Engineer: The target is a bacterial hemerythrin-like domain-containing protein: MASPLTVHEHHHFEKATEALKQEHRIIEKVLGAVEKLTKSPGEIPVELWEKAIDFIRNFADKCHHLKEEGLLFPALEEHGIPREGGPIGMMLFEHEEGRGYVKAMVTALSHAQQDPQAARTELFQNARAYLRLLREHIAKEDQVLFEMVDSALTPEEHKKLLREFDEHEEKELGAGIHEKYLAIAKDLEDRLG

The starting binder is a 63-residue minibinder: SRRRRRLRFLIREIARVLRAIPRGFKEWKRTRSRRERRQIARELLVLMRAFDTLVRMRREAVR

Here is the predicted structure of the unmutated complex.
Amino acid sequence: MASPLTVHEHHHFEKATEALKQEHRIIEKVLGAVEKLTKSPGEIPVELWEKAIDFIRNFADKCHHLKEEGLLFPALEEHGIPREGGPIGMMLFEHEEGRGYVKAMVTALSHAQQDPQAARTELFQNARAYLRLLREHIAKEDQVLFEMVDSALTPEEHKKLLREFDEHEEKELGAGIHEKYLAIAKDLEDRLG
Amino acid sequence: SRRRRRLRFLIREIARVLRAIPRGFKEWKRTRSRRERRQIARELLVLMRAFDTLVRMRREAVR
């Protein structure tokens, strides 16, 4: 029974958008943990922030957003939705805006030992900006863009995307990496819930 | 206050835009023409850009 676990994230879905929506739910749980971190008193819990940022950079960005950018959005473009001057361009811009906030969070965290109060201020400010951006971003994808995808794509196109999602995850993150980041999300939820 | 009235206005306008998006999407689902779908997608972009602008204005109003 070779690793259908990495494949099973996508095998029981009929639609690529269902797989991505499930990932949105996992991302939202980590966003909830980050929100609680921004409200925590005392010293910066560096280990927890490092776990959250690792999840964001790898699961939310390299896994999830790159699948959208490299696979989902081009498939929708083939059906007549333009890359520029439409919803796809807005989503792409917001992905880059989010990367900017995450980079600022990483930089702020790297200074936590030398200047903990300045680091905390910058970390929390950028984390809160990221939270607002990404929650609204997910809502627009769930409510508008993914409905457009489902209306345009055939069942066969969905199956193809699901296979390509599996291939992307293996290529970019390697075997077992998806399970790693799901475990990180659960750990954050358990320790901050 | 002026700030409170402006925030209420922005919240209402955001809700109005978000209600309009499903209506545009319903029309997009109904048509089969690629040309018409592209036109409706551009109209949905206008609504999504309005959403983005209104949310940013709301964020600035709380400063």

Where does it sit?

Analyst: Two binder helices lie across a mostly helical site. From the first, I21, F25 and W28 reach target I81, V144, E147 and M148. From the second, L45 and M48 cover target P87 and M90, F51 meets K140, and D52 sits near the like-charged E94. All structures and binding effects here are computed, not measured.

Engineer: What do R37->Q and R49->W do together?

Analyst: Predicted affinity falls. In the second helix, binder R37 only grazes target I81, S151 and A152, and R49 grazes M90. The variant has no reliable pose, and those faint contacts don't explain the loss.

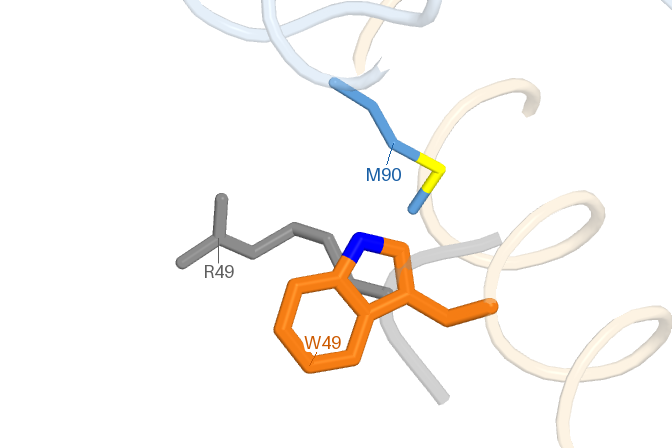
R49->W beside target M90, with the old side chain gray, the new one orange and target residues blue. Dashes in these pictures mark polar contacts in a single prediction; the text follows the consensus of the predictions, so the two can differ.

Engineer: And W28->Y, in the first helix?

Analyst: Predicted affinity is about level. The tryptophan rests on target I81 and M148. Tyrosine keeps I81, adds G80 and hydrogen-bonds to the backbone of H79, G80 and I81, while binder K29 reaches target S151. These gains may just offset losing M148. W28 stays.

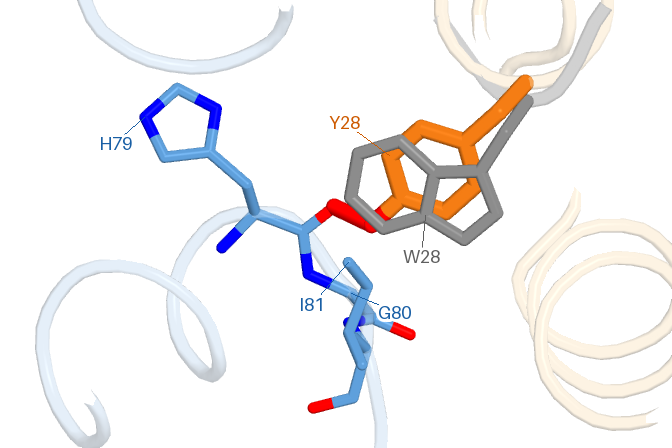
W28->Y with target H79, G80 and I81.

Engineer: How about R42->M with F51->L?

Analyst: The pair is expected to hurt. Binder R42 skims target G85, and F51 leans on K140. The variant cannot be placed with confidence, and neither mutation can be singled out.

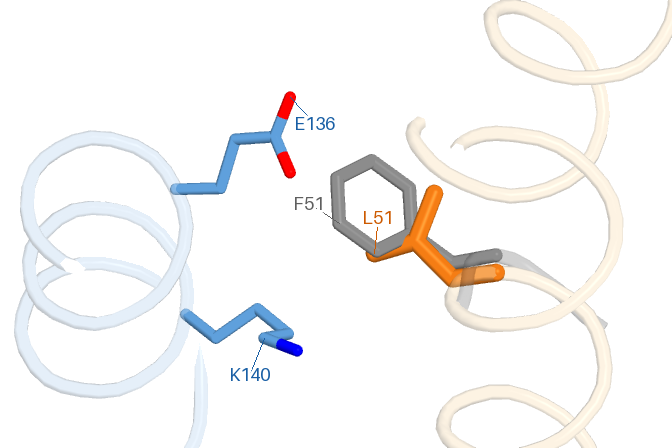
F51->L with target E136 and K140.

Engineer: What about L45->Y?

Analyst: It is predicted to bind more weakly. Binder L45 fits against target G85, G86, P87 and M90. Glycines let a side chain come close to the backbone, so a large ring may lack room, though no dependable pose confirms that.

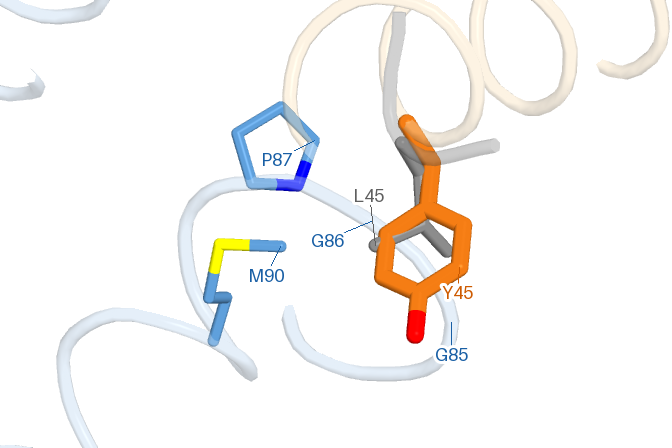
L45->Y with target G85, G86, P87 and M90.

Engineer: What happens with D52->V?

Analyst: This design is inferior by the score, and its pose is uncertain. Valine removes the negative charge near target E94, but that alone is apparently not enough. A branched, nonpolar side chain may suit this charged patch poorly.

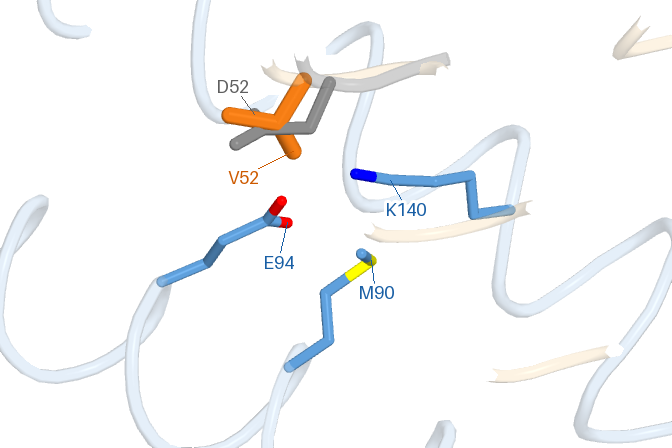
D52->V with target M90, E94 and K140.

Engineer: And D52->S with R59->Y?

Analyst: Predicted affinity rises. Binder S52 sheds the like-charge pairing, hydrogen-bonds to target E136 and touches K140. Binder R59 only brushed target R132, whereas Y59 hydrogen-bonds to E35. Binder W28 also gains target H79, and R56 gains E136. Either mutation could be responsible, and both enter the best design so far.

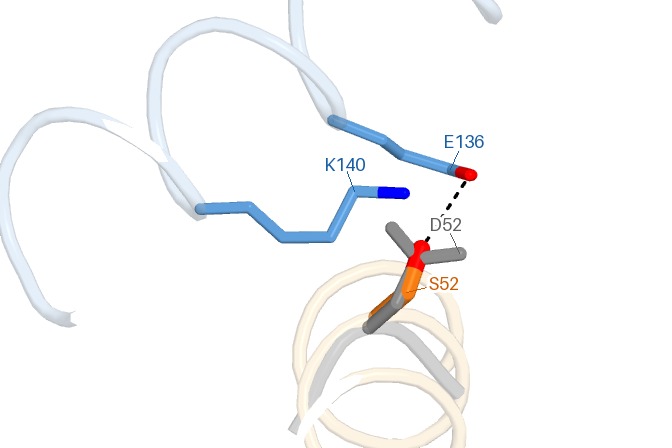
D52->S with target E136 and K140.

Engineer: What does I21->A do in the first helix?

Analyst: It is expected to enhance affinity, and it is kept. Isoleucine presses on target V144, which alanine hardly reaches. Meanwhile binder L44 gains target M148 and M48 gains M91, suggesting that less bulk here lets the second helix settle better.

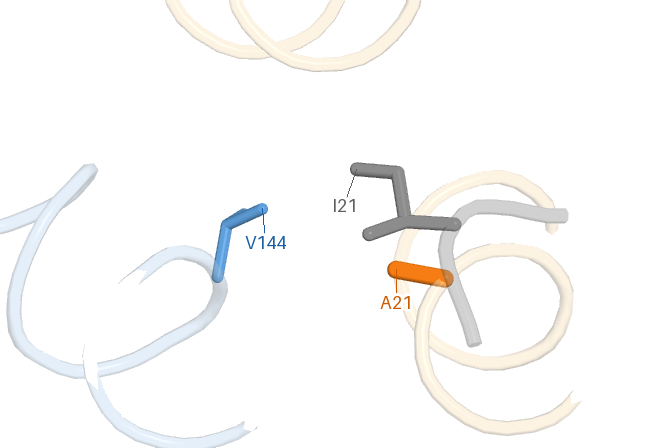
I21->A with target V144.

Engineer: What about F51->L alone?

Analyst: This design is superior by the score and carries forward. Leucine keeps the ring's contacts with target A139, K140 and Q143 but releases V144. Binder I14 picks up V144, and L18 moves from target Q143 to E147 and M148, while Y59 loses its bond to E35. The smaller side chain may let the helices reseat. The earlier loss could therefore reflect R42->M or the different background.

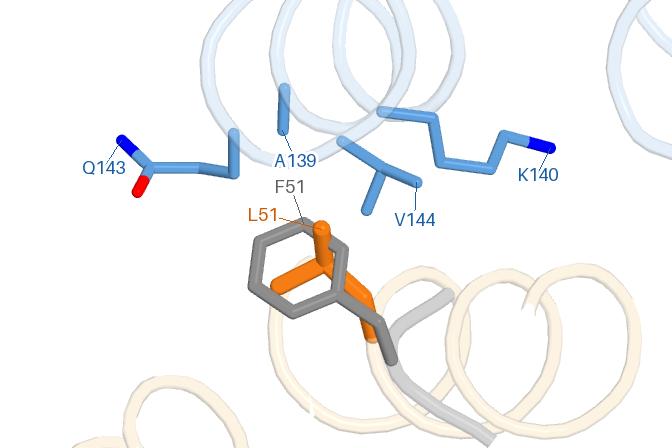
F51->L with target A139, K140, Q143 and V144.

Engineer: And R42->N?

Analyst: Predicted affinity falls. Both side chains merely skim target G85, so the local contact doesn't explain it. Farther off, binder I14 loses target V144 and L18 returns from E147 and M148 to Q143. R42 stays.

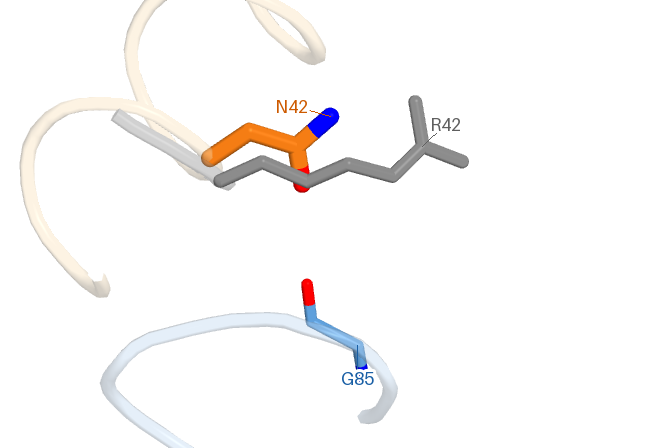
R42->N with target G85.

Engineer: How does L44->D fare?

Analyst: It is predicted to bind far more weakly, with no credible pose. Binder L44 lies against target V144 and M148. Aspartate would put a charge on that hydrophobic surface, probably giving up water without finding a partner.

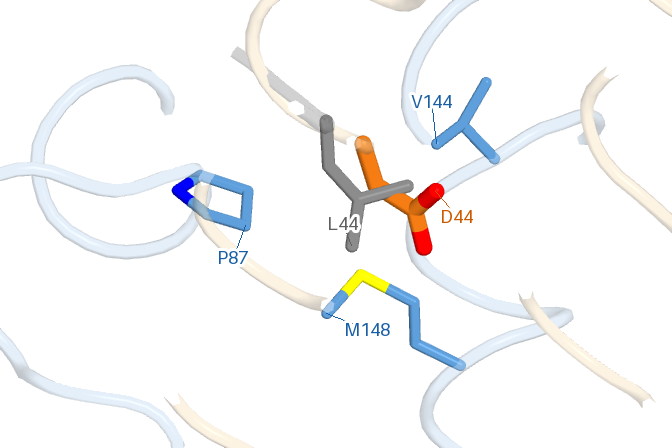
L44->D with target P87, V144 and M148.

Engineer: What about F25->Y with Y59->K?

Analyst: Predicted affinity falls sharply, and the pose becomes unreliable. In the best design so far, binder F25 touches target S151 and A152, and Y59 lies against R135. Lysine beside that arginine could be repelled, but the pair doesn't isolate the cause.

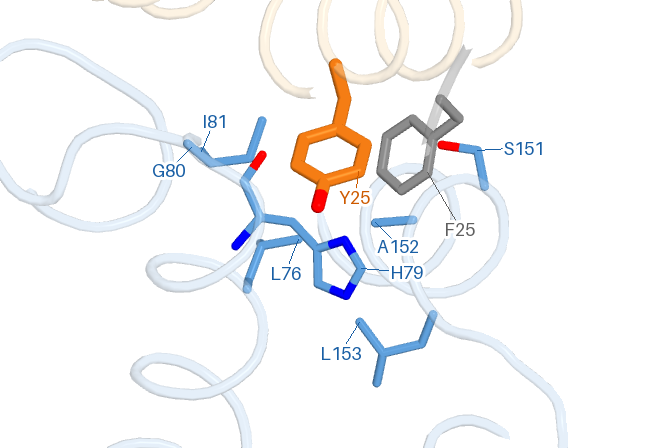
F25->Y with target H79, I81, S151 and A152.

Engineer: And P22->K, in the first helix?

Analyst: It is expected to help, and it is retained. Neither residue holds a steady target contact. Proline disrupts helical hydrogen bonding, so lysine may improve the helix itself. Binder V55 gains target A139, and Y59 hydrogen-bonds to R135. Binder I14 loses V144 and L18 shifts to Q143, as with R42->N, so that rearrangement alone doesn't decide the outcome.

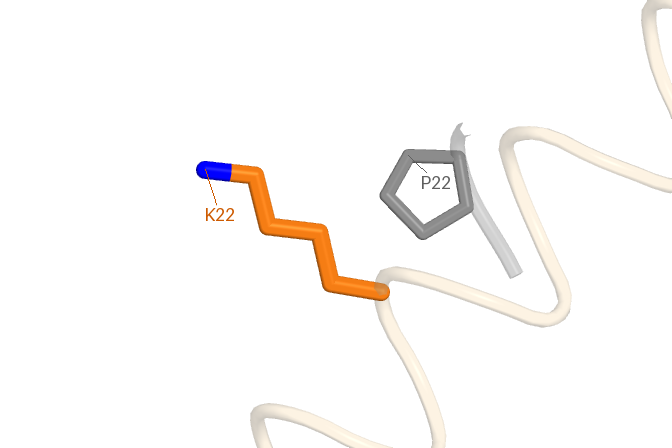
P22->K, with no target residue close enough to draw.

Engineer: What do L44->F and L51->M give?

Analyst: They are expected to reduce affinity. Binder F44 adds target P87 to M148, and M51 adds Q143 and V144 to K140, while R56 loses R132. Wider contact brings no benefit here, perhaps because the larger or longer side chains disturb the fit.

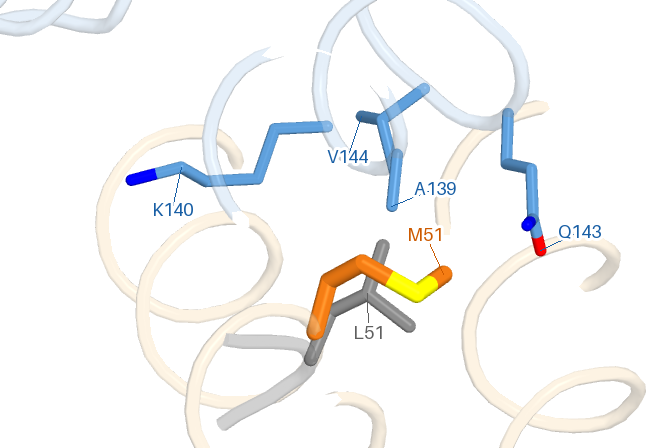
L51->M with target A139, K140, Q143 and V144.

Engineer: And L44->M with L45->V?

Analyst: This design is predicted to bind more tightly, becoming the best design so far. Binder M44 adds target P87 to M148, and V45 adds P87 to G86 and M90. F44 reached P87 too, so flexible methionine and compact valine may simply fit better, though their shares can't be separated.

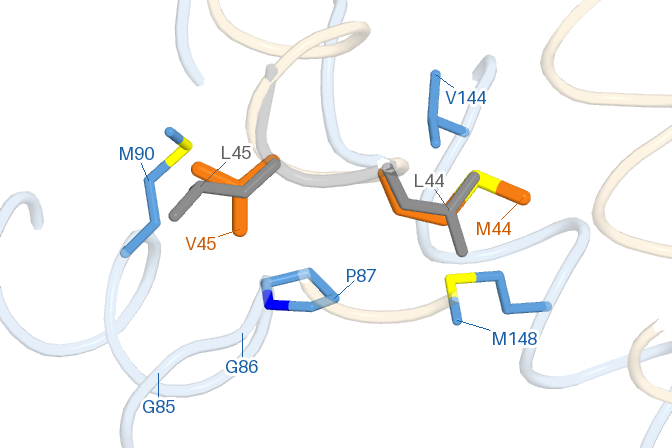
L44->M and L45->V with target G86, P87, M90 and M148.

Engineer: What about F25->Y with R42->Y?

Analyst: Predicted affinity hardly moves, so neither is kept. Binder Y25 retains target E147 and M148 and trades V144 for S151. Y42 skims G85 as arginine does, and binder R37 loses a hydrogen bond to the target H79 backbone. Y25 looks tolerable here, which casts more suspicion on Y59->K in the earlier pair.

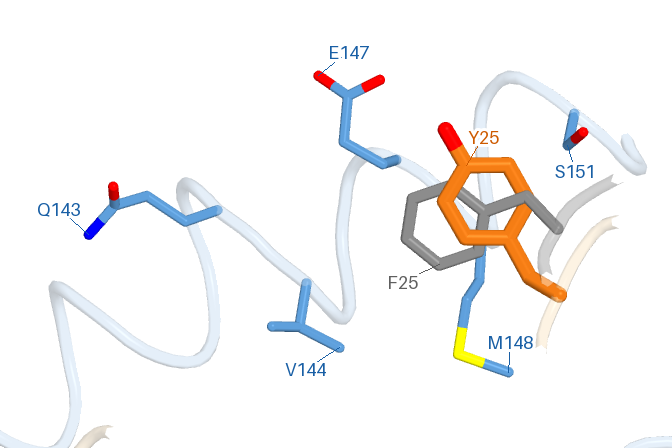
F25->Y with target V144, E147, M148 and S151.

Engineer: How does S52->K do?

Analyst: It is far inferior by the score. Binder K52 still touches target E136 and K140, but loses serine's hydrogen bond to E136 and sets a positive charge beside K140. Both changes probably contribute, outweighing any relief from binder R63 leaving target K39. Serine stays.

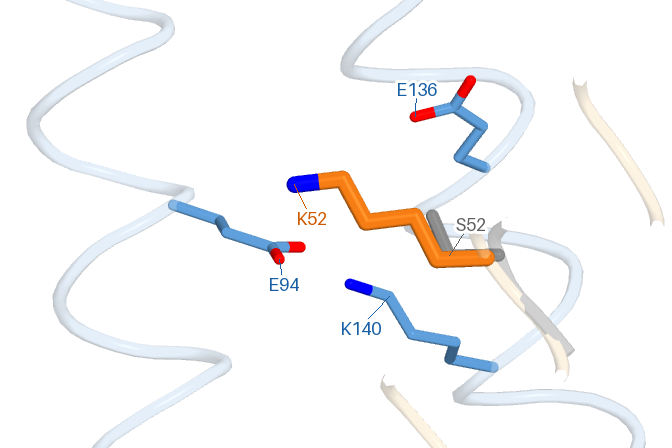
S52->K with target E94, E136 and K140.

Engineer: And L18->V with T53->D?

Analyst: Predicted affinity rises, and both are kept. Binder V18 touches target Q143 just as leucine does, and position 53 has no stable contact either way. Binder K22 gains target E147, F25 moves from V144 and E147 to I81 and S151, and W28 loses H79. The first helix seems to reseat, but these contacts don't reveal which mutation matters.

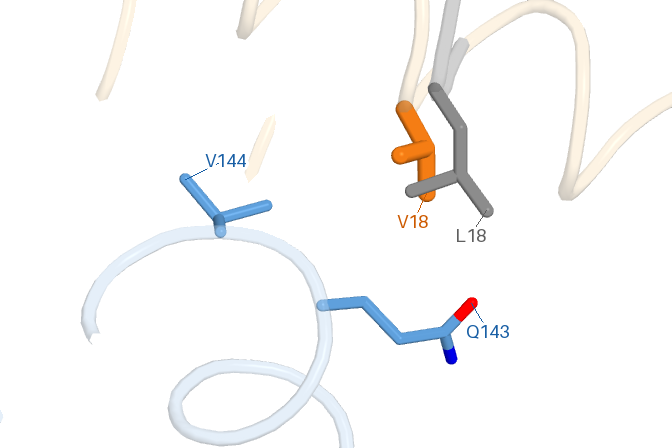
L18->V with target Q143 and V144.

Engineer: Which design is best overall?

Analyst: That last one, which is far superior to the start by the score and has a confidently predicted interface. It carries L18->V, I21->A, P22->K, L44->M, L45->V, F51->L, D52->S, T53->D and R59->Y.

Its sequence is: SRRRRRLRFLIREIARVVRAAKRGFKEWKRTRSRRERRQIAREMVVLMRALSDLVRMRYEAVR

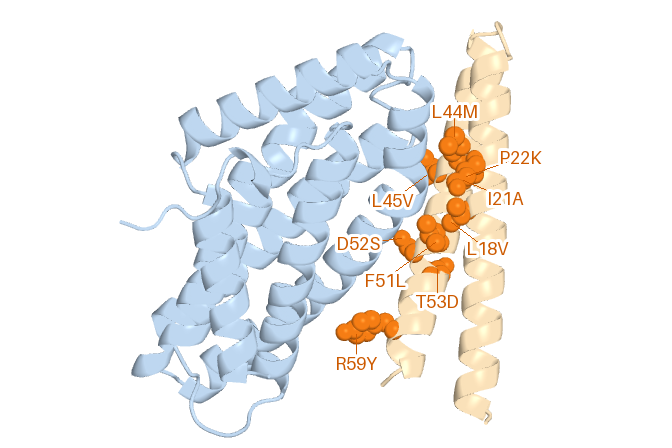
The final complex, with the target pale blue, the binder pale orange and side chains that differ from the start as orange spheres.

Engineer: What does this target want from a binder?

Analyst: The predictions favor a hydrophobic center of modest bulk. Binder M44 covers target M148, V45 meets G86, P87 and M90, and M48 spans P87, M90, M91, K140 and V144. Alanine at binder 21 and leucine at 51 score above the larger originals. Aromatic F25 and W28 flank target I81, although alternatives to M48 remain unexplored.

Around that center, they favor matched polar partners. Small binder S52 ends up hydrogen-bonded to target K140, Y59 to E35 and R135, and K29 to S151, while R56 forms a salt bridge with E136. Lysine is preferred to proline at binder 22.

They argue against aspartate at binder 44, tyrosine at 45, valine or lysine at 52 and asparagine at 42. Less certainly, since they came in pairs, they also disfavor phenylalanine at 44, methionine at 51 and lysine at 59.